# One Nanobody, One Helical Bundle: A Residue-by-Residue Account

An arginine near the start of the target's chain gives this site its character: a positive charge on a helix, with aromatic and greasy side chains close by. A binder here has to answer the charge and cover the grease at once. The target is a bacterial four-helix bundle protein, and the binder is a nanobody, which reaches it mainly through its three variable loops (CDR1 to CDR3). Every structure and outcome below is computed, not measured, and real binding may differ.

Target sequence: MDRGQHSGLSPQRWAAFSTGQQVLMIANEMNRSRKLLGRSDVAGLRRSYERVLALIDLTIGCSGRRPFRRELLRWRDLPAALYLESSPEAADHDQALRVLLTLSTEAYPQIELWLHSSRPCAVS

Starting nanobody sequence: QVQLQESGGGLVQAGGSLRLSCAASGSFFSILFMDWDRQAPGKQRELVATIFEGGSTAYADSVKGRFTISRDNAKNTVYLQMNSLKPEDTAVYYCNAHGFDSDDWLTSYWGQGTQVTVSS

Structure prediction before any mutation:
Amino acid sequence: MDRGQHSGLSPQRWAAFSTGQQVLMIANEMNRSRKLLGRSDVAGLRRSYERVLALIDLTIGCSGRRPFRRELLRWRDLPAALYLESSPEAADHDQALRVLLTLSTEAYPQIELWLHSSRPCAVS
Amino acid sequence: QVQLQESGGGLVQAGGSLRLSCAASGSFFSILFMDWDRQAPGKQRELVATIFEGGSTAYADSVKGRFTISRDNAKNTVYLQMNSLKPEDTAVYYCNAHGFDSDDWLTSYWGQGTQVTVSS
Repeated sequence: MDRGQHSGLSPQRWAAFSTGQQVLMIANEMNRSRKLLGRSDVAGLRRSYERVLALIDLTIGCSGRRPFRRELLRWRDLPAALYLESSPEAADHDQALRVLLTLSTEAYPQIELWLHSSRPCAVS
Repeated sequence: QVQLQESGGGLVQAGGSLRLSCAASGSFFSILFMDWDRQAPGKQRELVATIFEGGSTAYADSVKGRFTISRDNAKNTVYLQMNSLKPEDTAVYYCNAHGFDSDDWLTSYWGQGTQVTVSS
């Protein structure tokens, strides 16, 4: 029960950002996970990947265009696999991040068209 | 829990400047972005400026070139420098922080607001 001036992050607030901004925030969470790889804080690493997955799931839920949504769903498998590993490899993490950044570069022109033709995801 | 306290509002003549501050306190969490909203009487609340964790910023078109959002990471404080103020900037300004709380829930926090009044 919320007892102060707070609530769950609104999907409408998240959807107000461009897909590039959303991807950058996911990439920043991936960078935090990267700093924990090979260290003793295994629980912290798992929590960091949970945060990555939470952001990609929010972004998928706000994505209205089927082809881009399918690319996001496919990408999600990469951090999900890292999350399930007991000792994820830095090379696999770095590959997942490279794929994410490539997806956002390809998404910018399409997302611009989508934003001009319809409202971004408006869930409540 | 994160608590946000805005300050720096007040009355200023058109063309003047104000600097709003927003101090964040409370439990540890990961902040994704912080922003300022405003709500004028009889109007809907609108997003004014955003600063992301990495330091990049975004602004509403109505304030671009006049307002600057910045962050002091050491103090968990966000600022809104408002220059060339116009009567239409008159509103209650709210500070917001968005991120993961200590239980890793995606959460938004906001303050009670600070009044900015720009006289002509």

Residues are numbered sequentially along each chain, not by an antibody scheme. The arginine is the target's Arg13. In the starting model, the binder's Asp35 and Asp37 form salt bridges with it, and Phe33 packs against it and the neighbouring Trp14, Phe17 and Met25. CDR3 covers a second patch around the target's Arg51, Ala54 and Leu55, then runs along the strand at His6 to Gly8. The starting nanobody is the first working design.

## 1. Ser30, Glu53, Ser56 and Phe100

Leucine in place of Ser30, arginine in place of Glu53, arginine in place of Ser56 and methionine in place of Phe100: against this target, the set is predicted to be strongly unfavorable. The model no longer settles on a way for the two proteins to dock, and the working design stays as it was. Before the swaps, Ser30 in CDR1 hydrogen-bonds to the target's Glu29 and Arg32, Glu53 in CDR2 forms a salt bridge with Arg32, and Phe100 in CDR3 packs on Arg51, Ala54 and Leu55. Ser56 has no steady contact. Arginine at 53 probably hurts by setting like charge against Arg32, though the four swaps cannot be separated.

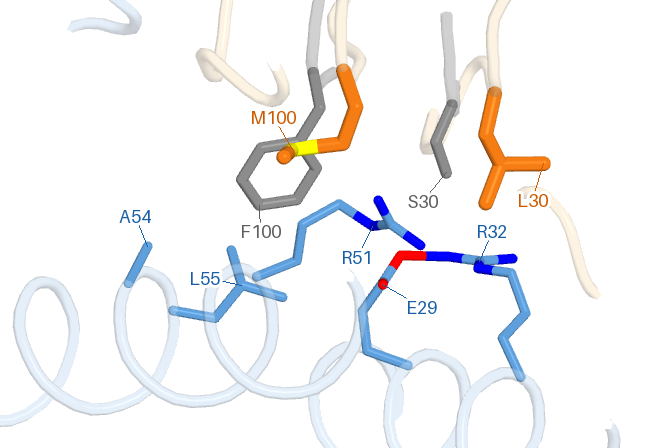
Methionine in place of Phe100 and leucine in place of Ser30, laid onto the earlier design's pose, with the old side chains gray, the new ones orange and the target's Glu29, Arg32, Arg51, Ala54 and Leu55 blue. Each close-up shows one of several predicted models, with close polar atoms joined by dashes; the discussion ignores those that don't recur across predictions.

## 2. Leu32

Introduced into this binder, aspartate in place of Leu32 is predicted to be a severe setback for binding. The working design is kept. Leu32 sits in CDR1 and packs on the target's Leu55, one nonpolar side chain against another. With aspartate there, no dependable complex is modelled. A charged group is a poor partner for leucine, which likely accounts for at least part of the loss.

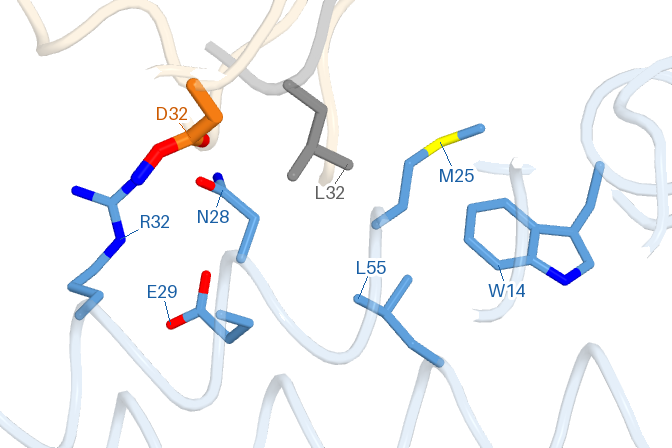
Aspartate in place of Leu32, near the target's Glu29, Arg32 and Leu55.

## 3. Ser30, Phe33, Gly54 and Ala58

The variant with glutamate in place of Ser30, leucine in place of Phe33, serine in place of Gly54 and tyrosine in place of Ala58 is predicted to bind the target far worse, so none of the four is carried forward. Phe33 is the CDR1 ring packed among the target's Arg13, Trp14, Phe17 and Met25. Ser30 hydrogen-bonds to Glu29 and Arg32, while in CDR2 Gly54 only grazes Asn28 and Ala58 has no steady contact. The new complex is too uncertain to read. Leucine lacks the aromatic ring of Phe33, a possible cause, but the round does not isolate it.

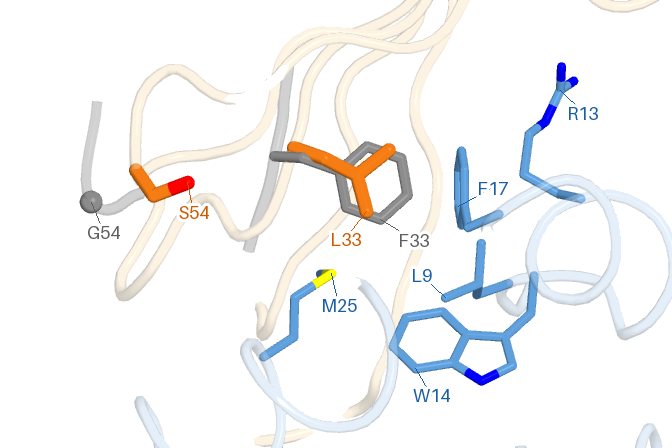
Leucine in place of Phe33 and serine in place of Gly54, with the target's Leu9, Arg13, Trp14, Phe17 and Met25.

## 4. Trp105

Phenylalanine in place of Trp105, set against the target, is predicted to be strongly unfavorable. The working design does not change. Trp105 lies in CDR3 but makes no steady contact with the target, so the contacts do not explain why the modelled complex falls apart. The larger tryptophan may help hold the loop in shape from within the binder, but that is only a guess.

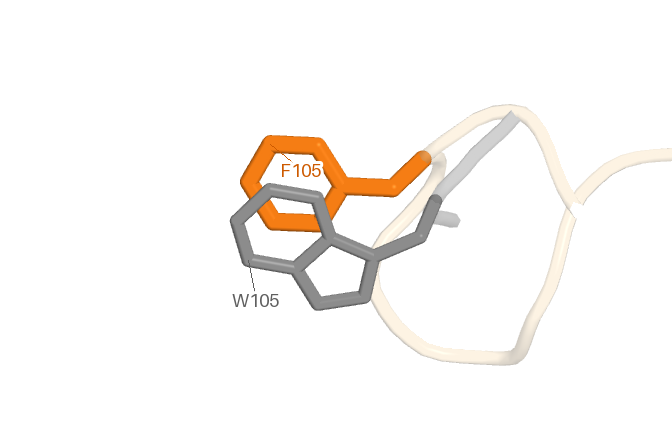
Phenylalanine in place of Trp105, laid onto the earlier design's pose, with no target residue close enough to be drawn.

## 5. Leu32, His98, Asp104 and Leu106

Introduced into this binder together, glutamine in place of Leu32, glutamine in place of His98, tyrosine in place of Asp104 and methionine in place of Leu106 are predicted to be a severe setback for binding. All four are dropped. Leu32 packs on the target's Leu55. In CDR3, His98 packs on Leu9 and Arg13 and hydrogen-bonds to Arg13, Asp104 forms a salt bridge with Arg51, and Leu106 packs on Leu9 and Leu55 while its backbone pairs with that of Leu9. No trustworthy arrangement replaces these contacts. Tyrosine cannot supply the negative charge that Asp104 offers Arg51, which may contribute; the share of each swap is unknown.

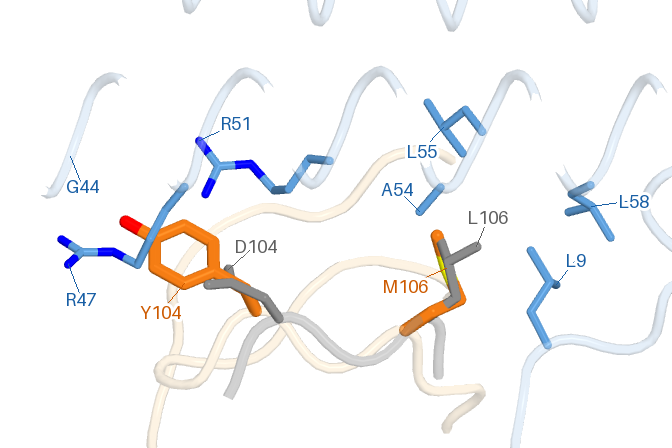
Methionine in place of Leu106 and tyrosine in place of Asp104, laid onto the earlier design's pose, with the target's Leu9, Arg47, Arg51, Ala54, Leu55 and Leu58 among the residues drawn.

## 6. Ser30, Thr57, His98 and Thr107

The variant with isoleucine in place of Ser30, alanine in place of Thr57, phenylalanine in place of His98 and glutamate in place of Thr107 is predicted to bind the target far worse. The earlier working design stands. Ser30 and His98 both lose side chains that hydrogen-bond to the target, Ser30 to Glu29 and Arg32, His98 to Arg13. Thr107, in CDR3, packs on the target's His6, and Thr57, in CDR2, touches nothing steadily. Isoleucine and phenylalanine cannot form those side-chain hydrogen bonds, a plausible part of the loss, though the swaps are tested only as a group.

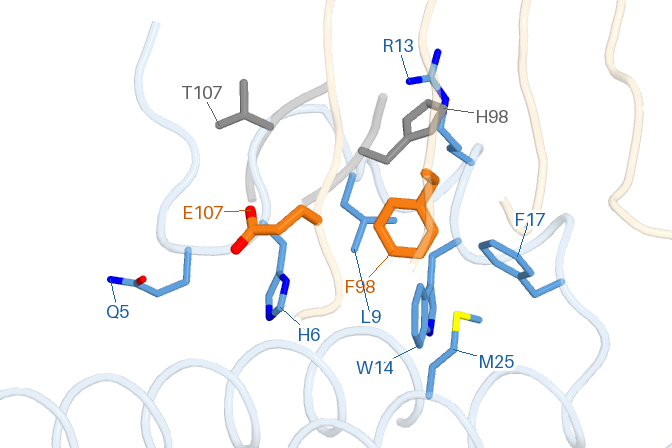
Phenylalanine in place of His98 and glutamate in place of Thr107, with the target's Gln5, His6, Leu9, Arg13, Trp14, Phe17 and Met25.

## 7. Tyr109

Glycine in place of Tyr109, against this target, is predicted to be strongly unfavorable. The swap is not kept. Tyr109 is near the end of CDR3, where its ring packs on the target's His6. Glycine has no side chain to do this, and the model finds no reliable pose. The missing ring is the likeliest reason, although one lost contact may not be the whole story.

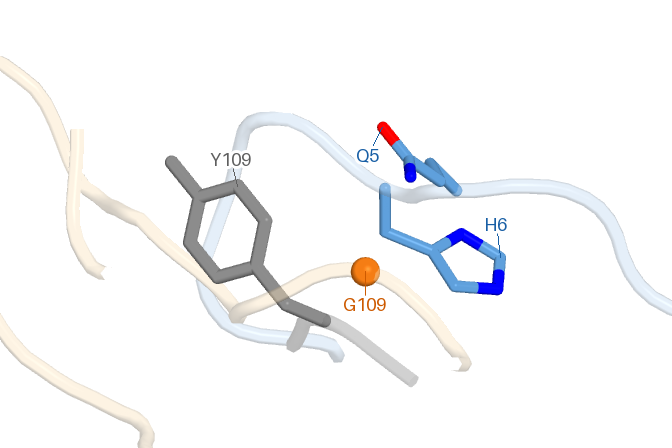
Glycine in place of Tyr109, with the target's Gln5 and His6.

## 8. Ser30

Introduced into this binder, glutamate in place of Ser30 is predicted to be a neutral change for binding. The working design keeps its serine. Where Ser30 hydrogen-bonds to the target's Glu29 and Arg32, Glu30 forms a salt bridge with Arg32 and packs on it, but also brings its negative charge close to Glu29. Attraction to one neighbour and repulsion from the other may roughly cancel.

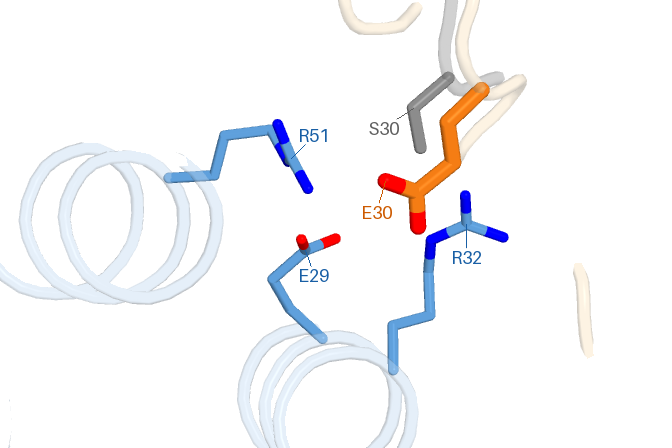
Glutamate in place of Ser30, with the target's Glu29, Arg32 and Arg51.

## 9. His98

The variant with tryptophan in place of His98 is predicted to bind the target far worse, and the working design is unchanged. His98 packs on the target's Leu9 and Arg13 and hydrogen-bonds to Arg13. With tryptophan, the model gives no settled complex. Tryptophan is much larger than histidine, and this part of CDR3 may lack room for it.

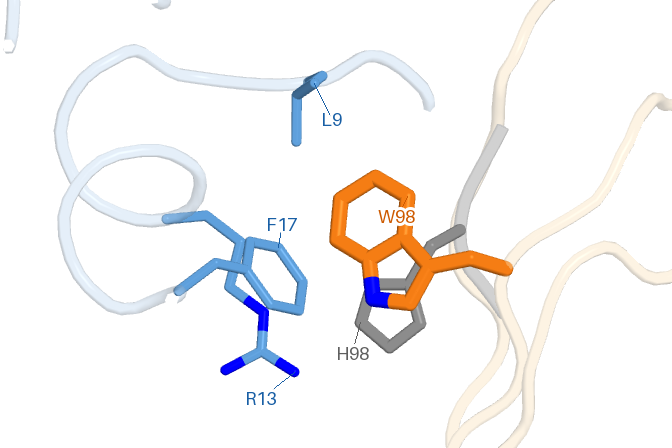
Tryptophan in place of His98, with the target's Leu9, Arg13 and Phe17.

## 10. Phe33, Phe52, Glu53 and Ser56

Tryptophan in place of Phe33, tyrosine in place of Phe52, isoleucine in place of Glu53 and arginine in place of Ser56: for this target, the combination is predicted to be strongly unfavorable. The working design carries on without them. Phe33 and Phe52 are neighbouring rings over the target's Phe17 and Met25, with Phe52 also packing on Gln21. Glu53 holds Arg32 by a salt bridge, and Ser56 has no steady contact. The docking is no longer predicted with any certainty. Isoleucine cannot replace the charge of Glu53, one likely weakness among four untested individually.

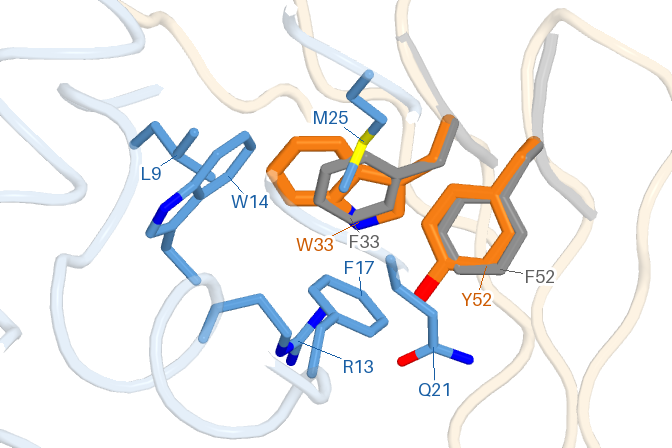
Tryptophan in place of Phe33 and tyrosine in place of Phe52, laid onto the earlier design's pose, with the target's Leu9, Arg13, Trp14, Phe17, Gln21 and Met25.

## 11. Phe52, Phe100, Ser108 and Tyr109

Introduced into this binder as a set, tyrosine in place of Phe52, histidine in place of Phe100, glutamate in place of Ser108 and leucine in place of Tyr109 are predicted to be a severe setback for binding. The working design is retained. Phe52 packs on the target's Phe17, Gln21 and Met25, Phe100 on Arg51, Ala54 and Leu55, and Tyr109 on His6, while Ser108 pairs backbone to backbone with Ser7. None of this can be traced in the new model. Histidine is more polar than phenylalanine and probably suits Ala54 and Leu55 less well, but the blame cannot be divided.

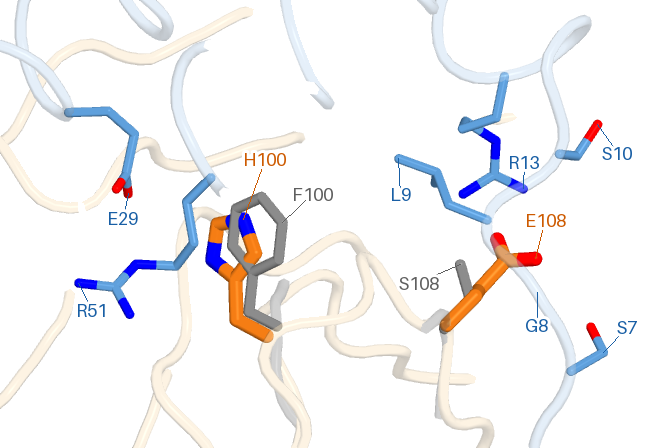
Histidine in place of Phe100 and glutamate in place of Ser108, laid onto the earlier design's pose, with the target's Ser7, Gly8, Leu9, Ser10, Arg13, Glu29 and Arg51.

## 12. Ala58

The variant with aspartate in place of Ala58 is predicted to bind the target better, and it becomes the working design. Ala58, at the edge of CDR2, has no steady contact with the target. Asp58 hydrogen-bonds to the target's Gln21. A polar side chain in reach of another polar one probably accounts for the gain.

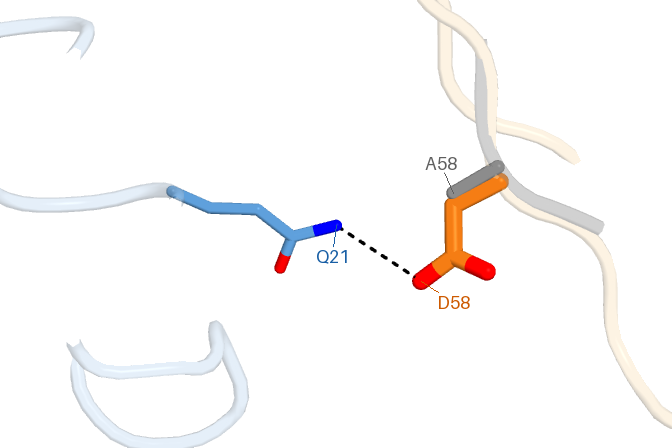
Aspartate in place of Ala58, with the target's Gln21.

## 13. Phe29

Alanine in place of Phe29, against the target, is predicted to be favorable. The swap joins Asp58 in the working design. Phe29, in CDR1, has no steady contact, and Ala29 only brushes the target's Arg51. Elsewhere, Glu53 no longer crowds the like-charged Glu29, but the hydrogen bonds from Asp58 to Gln21 and from the backbone of Ser102 to Arg47 disappear. These contacts do not explain the improvement.

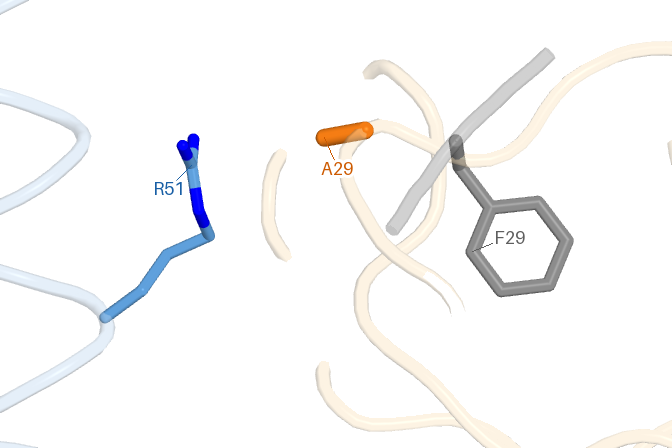
Alanine in place of Phe29, with the target's Arg51.

## 14. Phe33, Asp35, Phe100 and Leu106

Introduced into this binder, leucine in place of Phe33, arginine in place of Asp35, tyrosine in place of Phe100 and phenylalanine in place of Leu106 are together predicted to be a severe setback for binding. The working design keeps its own residues. Asp35 forms a salt bridge with the target's Arg13, which Phe33 also packs against. Phe100 covers Arg51, Ala54 and Leu55, and Leu106 packs on Leu9 and Leu55. The modelled complex becomes unreliable. Arginine at 35 would put like charge beside Arg13, a likely contributor, though not one isolated here.

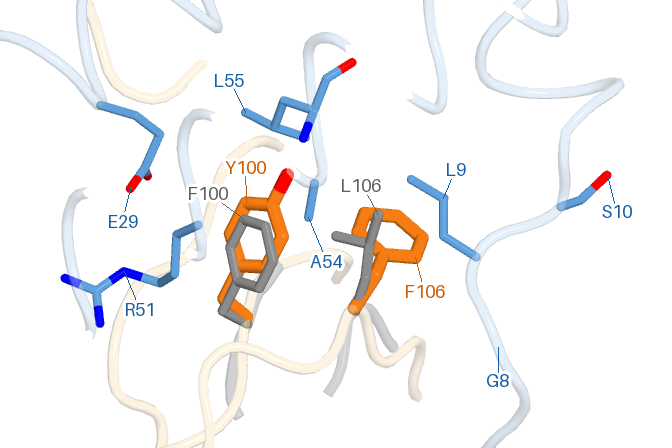
Phenylalanine in place of Leu106 and tyrosine in place of Phe100, laid onto the earlier design's pose, with the target's Gly8, Leu9, Ser10, Glu29, Arg51, Ala54 and Leu55.

## 15. Ile31, Gly54, Ser102 and Leu106

The variant with phenylalanine in place of Ile31, asparagine in place of Gly54, aspartate in place of Ser102 and methionine in place of Leu106 is predicted to bind the target better. All four swaps enter the working design. Phe31 keeps the backbone hydrogen bond to the target's Arg32, and Asn54 loses a faint touch on Asn28. The backbone of Asp102 hydrogen-bonds to Arg47. Met106 keeps its pairing with Leu9 and now packs on Ala54 and Leu58 instead of Leu55. The bond from Asp58 to Gln21 also returns. Methionine's flexible, nonpolar side chain may suit this patch, but the gain belongs to the group.

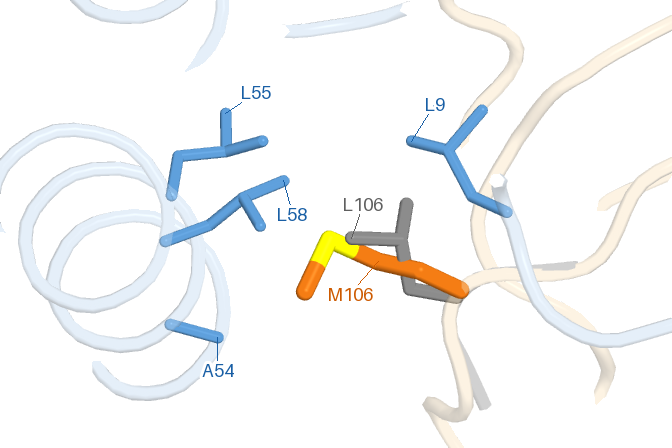
Methionine in place of Leu106, with the target's Leu9, Ala54, Leu55 and Leu58.

## 16. Phe31

Proline in place of Phe31, against this target, is predicted to be unfavorable. The working design keeps phenylalanine. Phe31's backbone hydrogen-bonds to the target's Arg32, and Pro31 has no steady contact. Ser30 also loses its hydrogen bond to Glu29 and its packing on Arg51, and Asp104 no longer packs on Arg51. Proline's rigid ring probably disturbs the CDR1 backbone on which the first of these contacts depends.

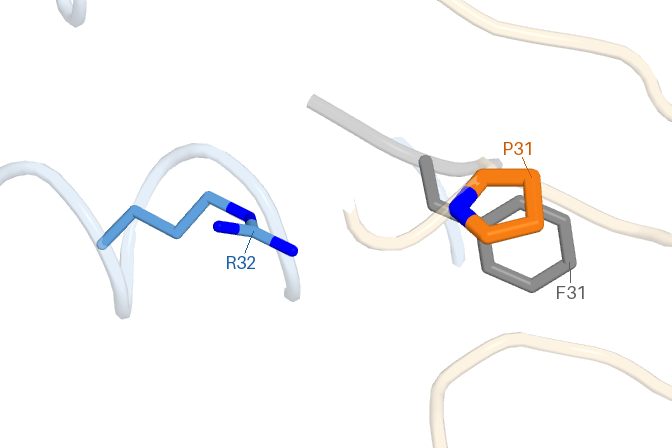
Proline in place of Phe31, with the target's Arg32.

## 17. Ser108

Introduced into this binder, tyrosine in place of Ser108 is predicted to be a severe setback for binding. The swap is left out. Ser108 pairs backbone to backbone with the target's Ser7. Tyr108 pairs with His6 instead and packs on it, Met106 pairs with Gly8 rather than Leu9, and Thr107 gains hydrogen bonds to Gln5 and the backbone of His6. Met106 also stops packing on Ala54, and Asp102 loses its bond to Arg47. Tyrosine's bulk probably forces this shift in pairing, and the new contacts do not make up for it in the prediction.

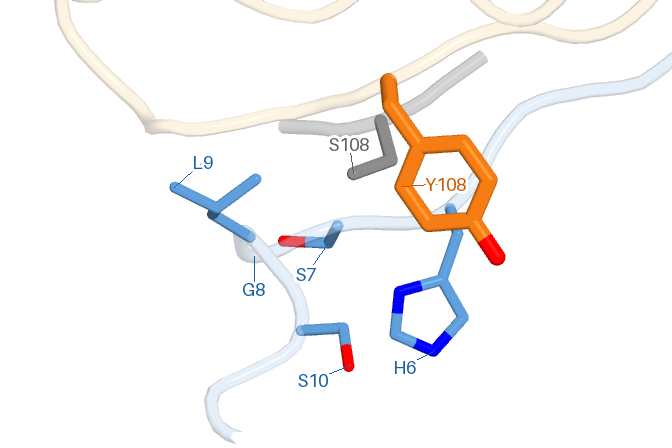
Tyrosine in place of Ser108, with the target's His6, Ser7, Gly8, Leu9 and Ser10.

## The best design and what the target wants

The best design is the one from round 15, predicted to be far better than the start. It carries Ala29, Phe31, Asn54, Asp58, Asp102 and Met106.

Final nanobody sequence: QVQLQESGGGLVQAGGSLRLSCAASGSFASFLFMDWDRQAPGKQRELVATIFENGSTDYADSVKGRFTISRDNAKNTVYLQMNSLKPEDTAVYYCNAHGFDDDDWMTSYWGQGTQVTVSS

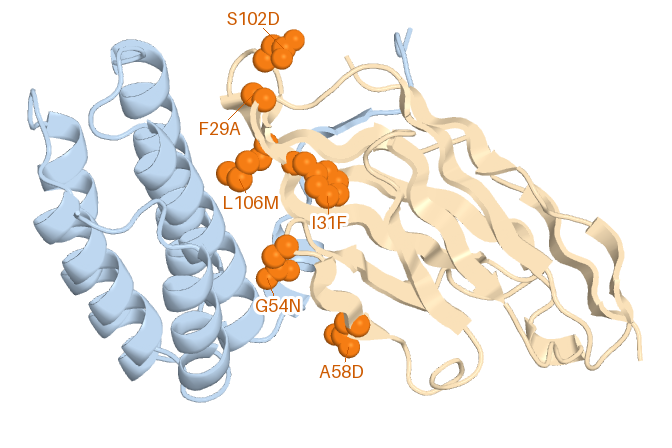
The whole final complex, with the target pale blue, the binder pale orange and the side chains that differ from the start shown as orange spheres.

The predictions favor a binder that meets the target's arginines with acids and its greasy patches with nonpolar side chains. Asp35 answers the target's Arg13, Glu53 answers Arg32, and Asp104 answers Arg47 and Arg51. Replacing any of these three coincides with a large predicted loss, though always alongside other swaps. The same doubt covers Phe33, Phe52 and Phe100, whose rings are best left in place.

Single swaps give firmer guidance. Position 32 should stay nonpolar rather than take an acid, His98 should not become tryptophan, and Tyr109 should keep its ring over the target's His6. Position 108 favors small serine over bulky tyrosine, and position 31 should avoid proline. Trp105 is worth keeping even though it does not touch the target. Position 30 accepts serine or glutamate about equally.

Aspartate at 58 is favored, probably for its reach to Gln21, although that contact comes and goes between models. Alanine at 29 is favored for reasons the contacts do not show. At 106, methionine appears in both a failed group and a successful one, so it seems acceptable only in the right company, with its backbone still paired to Leu9.